Side-chain swaps in a minibinder against SH3 domain-binding glutamic acid-rich-like protein

The target was the eukaryotic SH3 domain-binding glutamic acid-rich-like protein, modelled with this sequence: MSEETKIRVQIYGSSVAGNIFVKSNQSWIEQVLKQRNINFSFVDVAADEDALKYMKRKNRGEKELPQIFVDGEYKGITKDFQEAVEFKEVDKFLGLENK

Its site was a mostly helical surface of aromatic, aliphatic and polar residues. The binder began as a 92-residue design: SYLRREAEKIVKFLEDIFEEWLKAKDDQKFAEKFKRDFNEFIKKVPDELKGYGMKYYYQMYYTIAEPNLSKEEKEKLLKEILKNAREKAKKM

Structures and changes in binding were all computed, and none was checked by experiment. Each mutant was compared with its parent, the best design up to that point.

Tyr58→Gln/Glu66→Tyr reduced predicted binding. In the parent, Tyr58 on binder helix 3 lay against target Ser24, Ser27, Trp28 and Gln31, while loop residue Glu66 touched target Ile20 and formed a salt bridge with Lys23. The mutant could not be placed reliably, perhaps because it lacked the ring, the charge or both.

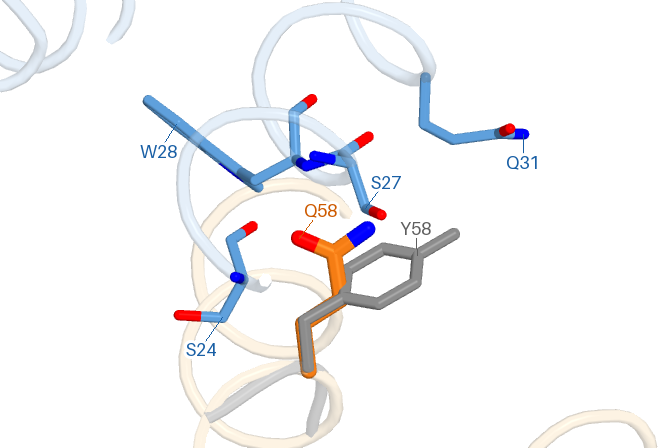
Tyr58→Gln, overlaid on the parent's pose, near target Ser24, Ser27, Trp28 and Gln31, with the old side chain gray, the new orange and the target's residues blue. The close-ups each come from a single predicted structure, whose polar contacts are dashed; some don't hold up in repeat predictions, and the text doesn't count them.

Tyr58→Leu/Lys88→Arg was far superior by the score and became the parent. Leu58 kept contact with target Ser27 and Trp28, and Arg88 on helix 4 preserved the salt bridge to target Glu86. Binder Met54 gained target Val32, while binder Tyr62 lost its hydrogen bond to Ser27. The smaller leucine may have let the helix settle differently, although neither swap was tested alone.

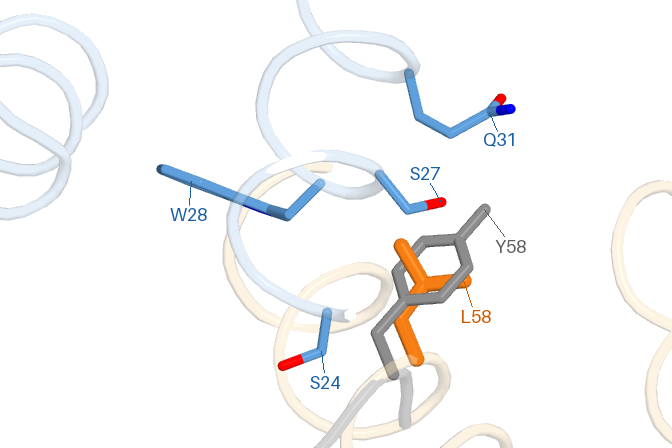
Tyr58→Leu beside target Ser24, Ser27, Trp28 and Gln31.

Tyr62→Phe/Ile81→Lys was computed to be strongly unfavorable. Tyr62 had rested on target Lys23, Ser24 and Ser27, and Ile81 on target Phe21. No dependable pose emerged, but a charge in place of a hydrophobic partner for Phe21 was a plausible cause.

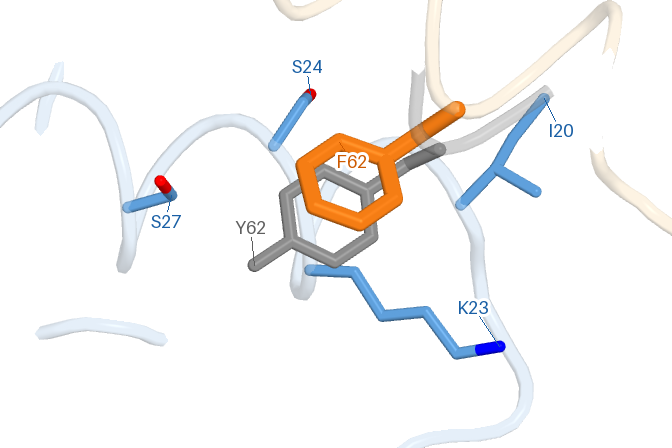
Tyr62→Phe with target Ile20, Lys23, Ser24 and Ser27.

With Leu58→Tyr/Asn84→Ala, predicted binding was greatly reduced. Tyrosine recovered target Ser24 and Gln31, and the Tyr62 hydrogen bond returned, but binder Met54 left target Val32. Position 84 had no lasting target contact in either form, which suggested that tyrosine fitted this parent poorly despite its broader reach.

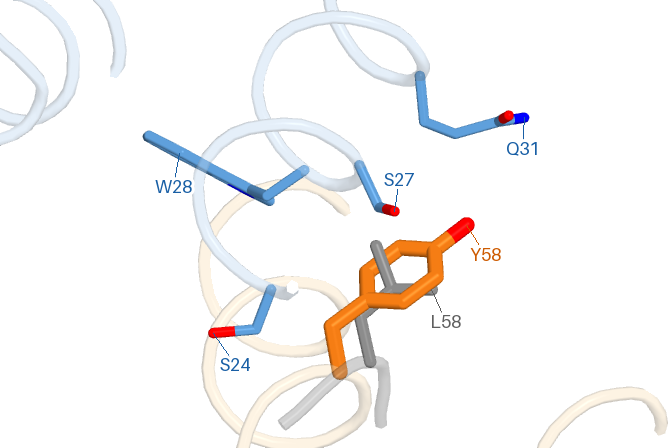
Leu58→Tyr facing target Ser24, Ser27, Trp28 and Gln31.

Lys55→Arg/Glu66→Ala was far inferior by the score. Like lysine, Arg55 lay on target Trp28 and hydrogen-bonded to Gln82. Ala66, however, only grazed target Ile20 and could not pair with Lys23, probably the greater cost. Binder Met54 also shifted from target Val32 to Trp28.

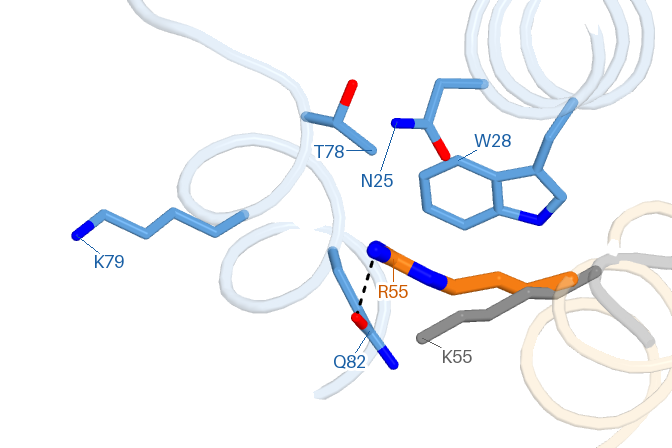
Lys55→Arg among target Asn25, Trp28, Thr78, Lys79 and Gln82.

Gly51→Val/Leu58→Asn sharply reduced predicted binding. Val51 retained the backbone hydrogen bond to target Trp28 and added packing against Trp28, Val32 and Val85, while binder Met54 lost Val32. Asn58 touched target Ser24 and hydrogen-bonded to Ser27 and Gln31 but left Trp28. Polar bonds, which must compete with water, may have been a poor exchange for covering that ring.

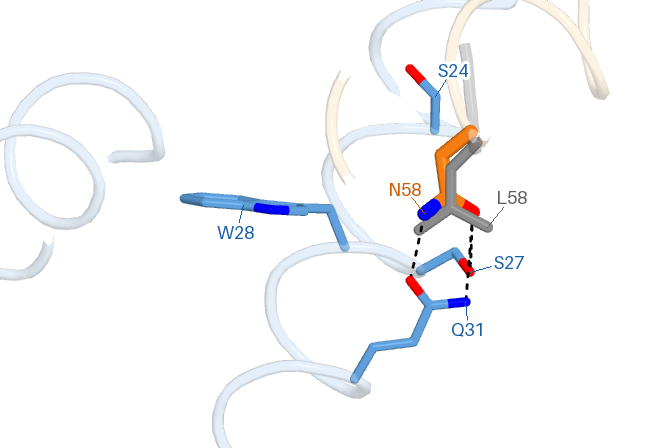
Leu58→Asn near target Ser24, Ser27, Trp28 and Gln31.

Glu48→Asp/Leu58→Tyr was computed to be unfavorable. Asp48 formed a salt bridge with target Lys88, which glutamate had scarcely reached. Tyr58 came with the same rearrangement as before, including the separation of binder Met54 from target Val32, and apparently outweighed any gain from the new charge pair.

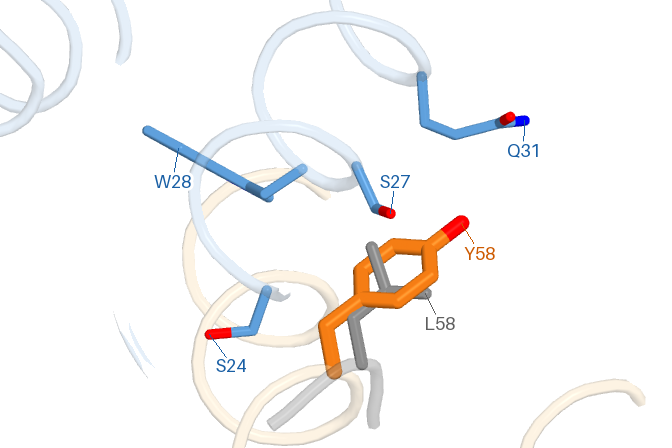
Leu58→Tyr with target Ser24, Ser27, Trp28 and Gln31.

Gly51→Pro/Lys55→Phe greatly improved predicted binding, and both swaps were carried forward. Pro51 kept the backbone bond to target Trp28 and reached Val85. Phe55 gave up the hydrogen bond to target Gln82 but still lay against it and Trp28. Elsewhere, binder Glu48 paired with target Lys88, binder Tyr62 regained its bond to Ser27, and binder Met54 moved from Val32 to Trp28. Rigid nonpolar rings probably suited this hydrophobic patch, though their separate contributions were unresolved.

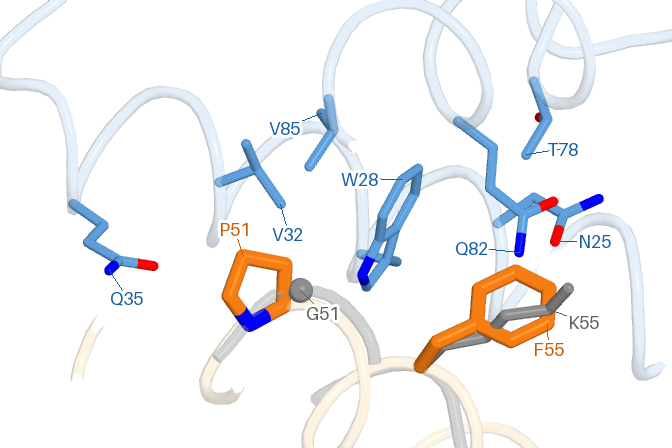
Gly51→Pro/Lys55→Phe amid target residues including Trp28, Val32, Gln82 and Val85.

Tyr2→Leu/Asp47→Glu left predicted binding essentially unchanged, and the parent was retained. Position 2, on helix 1, engaged the target in neither form, and position 47 lost only a marginal touch on target Gln35. The bond from binder Tyr62 to target Ser27 disappeared without evident cost.

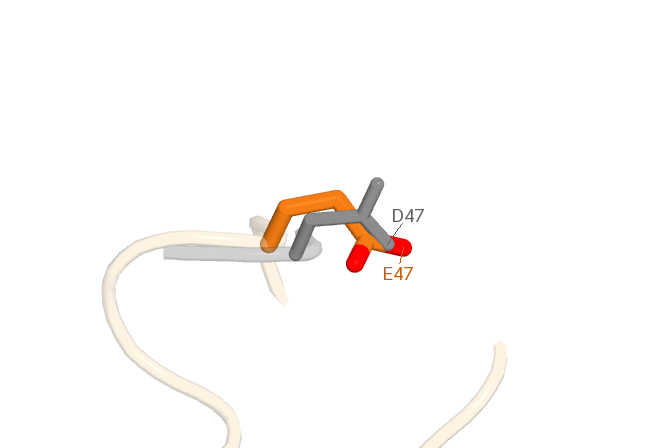
Asp47→Glu, with no target residue near enough to draw.

Pro51→Phe/Gln59→Thr proved inferior by the score. Phe51 extended to target Val32 and Gln35, and Thr59 maintained glutamine's contact with target Phe21. However, binder Glu48 lost its salt bridge and Tyr62 its hydrogen bond. The bulky ring may have displaced the helix, although threonine could also have been responsible.

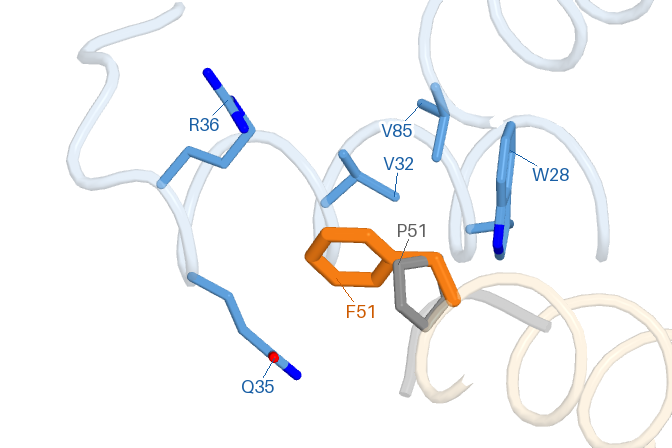
Pro51→Phe beside target Trp28, Val32, Gln35, Arg36 and Val85.

Tyr62→Phe/Leu77→Ala was computed to be about neutral and was not kept. Phe62 covered target Lys23, Ser24 and Ser27 without the hydrogen bond, and Ala77 relinquished target Phe21. The hydroxyl and the leucine thus seemed dispensable, pointing to Ile81→Lys as the likelier liability in the earlier Phe62 mutant.

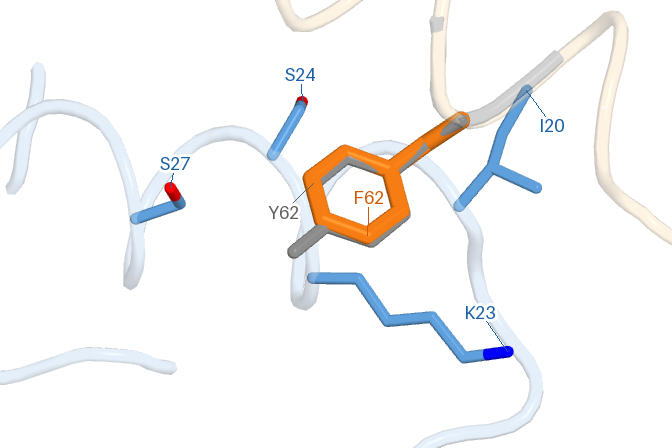
Tyr62→Phe near target Ile20, Lys23, Ser24 and Ser27.

Tyr62→Phe/Arg88→Glu was roughly level with the parent by the score and did not replace it. The ring at 62 again held its packing, while Glu88 turned the salt bridge with target Glu86 into a meeting of like charges. The contacts did not explain why this went unpenalized.

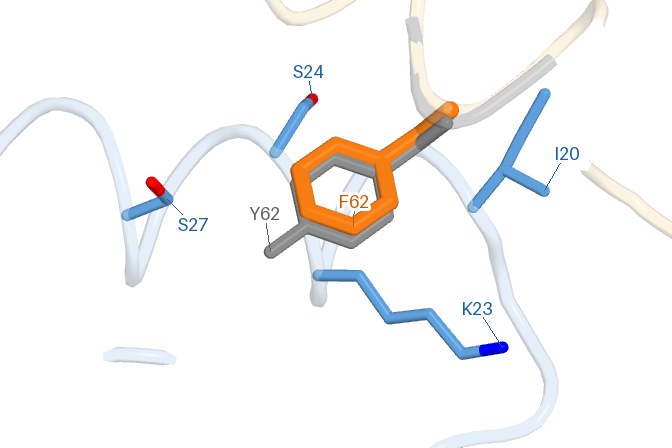
Tyr62→Phe facing target Ile20, Lys23, Ser24 and Ser27.

For Tyr62→Gln/Leu77→Phe, predicted binding was reduced. Gln62 kept only target Ser24, losing Lys23 and Ser27, whereas Phe77 touched target Ile20 as well as Phe21. Since this parent had tolerated phenylalanine at 62, removal of the ring was the probable cause.

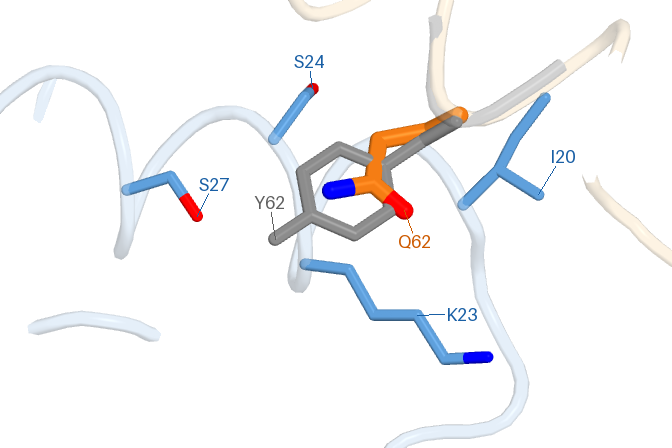
Tyr62→Gln with target Ile20, Lys23, Ser24 and Ser27.

Met54→Trp/Leu58→Phe was computed to be favorable and became the parent. Methionine had touched target Trp28 and Gln31, whereas Trp54 spanned Gln31, Val32 and Gln35. Phe58 added target Ser24 and Gln31 to leucine's contacts. Binder Pro51 also reached Val32, and binder Asp47 gained a backbone hydrogen bond with Gln35. Together, the larger rings appeared to cover the target helix more fully.

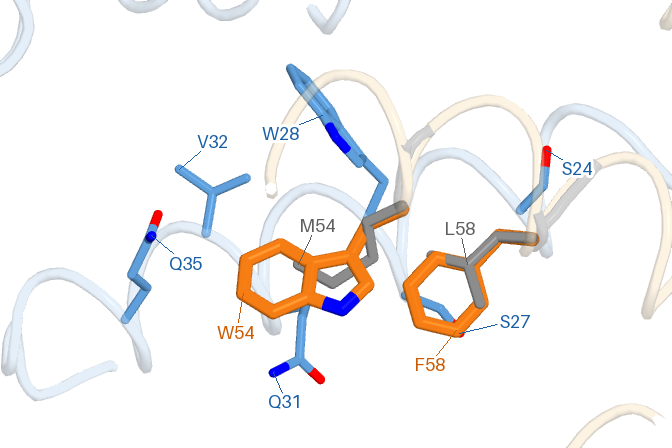
Met54→Trp/Leu58→Phe along target Ser24, Ser27, Trp28, Gln31, Val32 and Gln35.

After Asp47→Glu/Arg88→Lys, predicted binding was about the same, so the parent stood. Glu47 kept the backbone bond and added another hydrogen bond to target Gln35, and binder Lys88 paired with target Glu86 as arginine had. Both swaps conserved charge, consistent with the lack of effect.

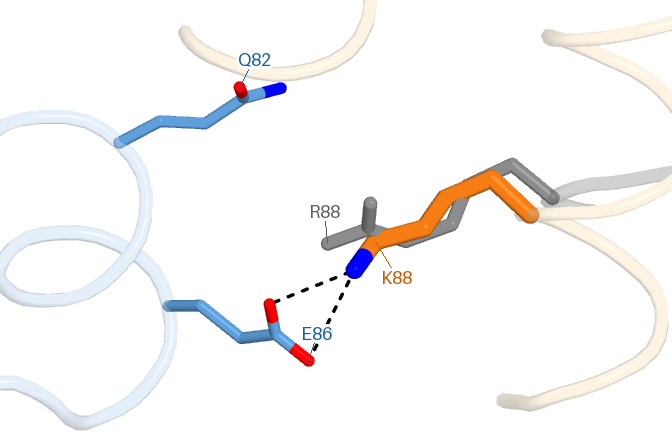
Arg88→Lys beside target Gln82 and Glu86.

Phe58→Tyr/Thr63→Val made no clear difference by the score and was not adopted. Tyr58 retained the ring's contacts and hydrogen-bonded to target Gln31, while binder Gln59 gained a backbone bond with target Ser24. Val63, like threonine, only brushed target Ile20, and also skimmed Phe21. Tyrosine's earlier apparent cost therefore seemed to depend on its neighbors.

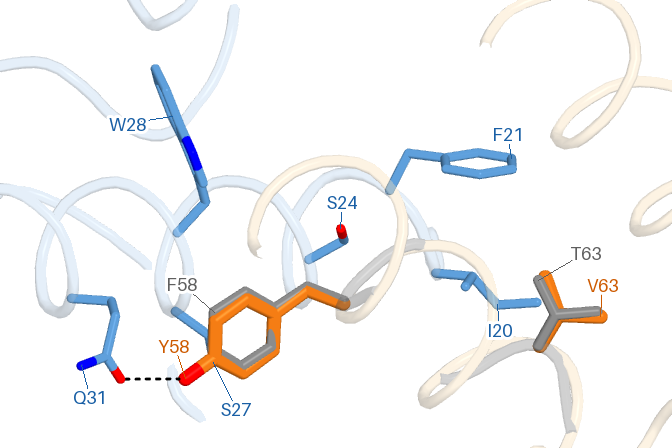
Phe58→Tyr/Thr63→Val near target Ile20, Phe21, Ser24, Ser27, Trp28 and Gln31.

The best design carried Gly51→Pro/Met54→Trp/Lys55→Phe/Tyr58→Phe/Lys88→Arg. It was far superior to the start by the score, and its interface was confidently modelled. Its sequence was: SYLRREAEKIVKFLEDIFEEWLKAKDDQKFAEKFKRDFNEFIKKVPDELKPYGWFYYFQMYYTIAEPNLSKEEKEKLLKEILKNARERAKKM

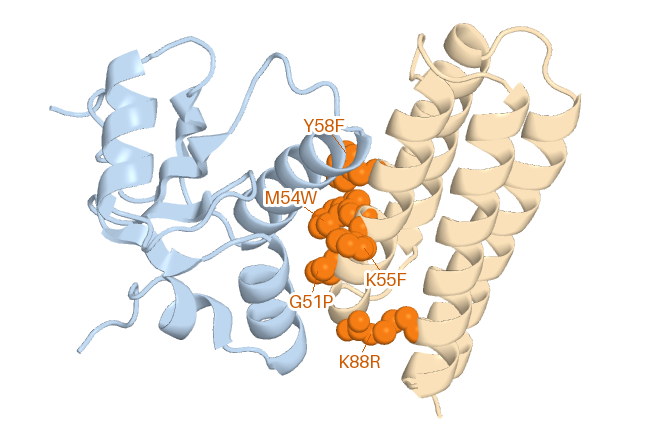
The final complex, with the target pale blue, the binder pale orange and side chains differing from the start as orange spheres.

Overall, the predictions favored a nonpolar face on binder helix 3, covering target Trp28 and extending to Val32 and Val85. The preferred combination was compact proline at 51, tryptophan at 54, phenylalanine at 55 and 58, and an aromatic ring at 62 whose hydroxyl was optional. They also supported keeping binder Glu66 opposite target Lys23 and hydrophobic Ile81 against target Phe21, whereas binder positions 47, 63 and 88 were tolerant.

The disfavored mutants carried glutamine or asparagine at 58, glutamine at 62, lysine at 81, an uncharged residue at 66, or phenylalanine at 51 with threonine at 59. Tyrosine at 58 was disfavored in the earlier designs but tolerated alongside Pro51, Trp54 and Phe55. Because the swaps came in pairs, these assignments remained inferences, but well-fitted nonpolar coverage accompanied improved predicted binding more reliably than added hydrogen bonds or salt bridges did.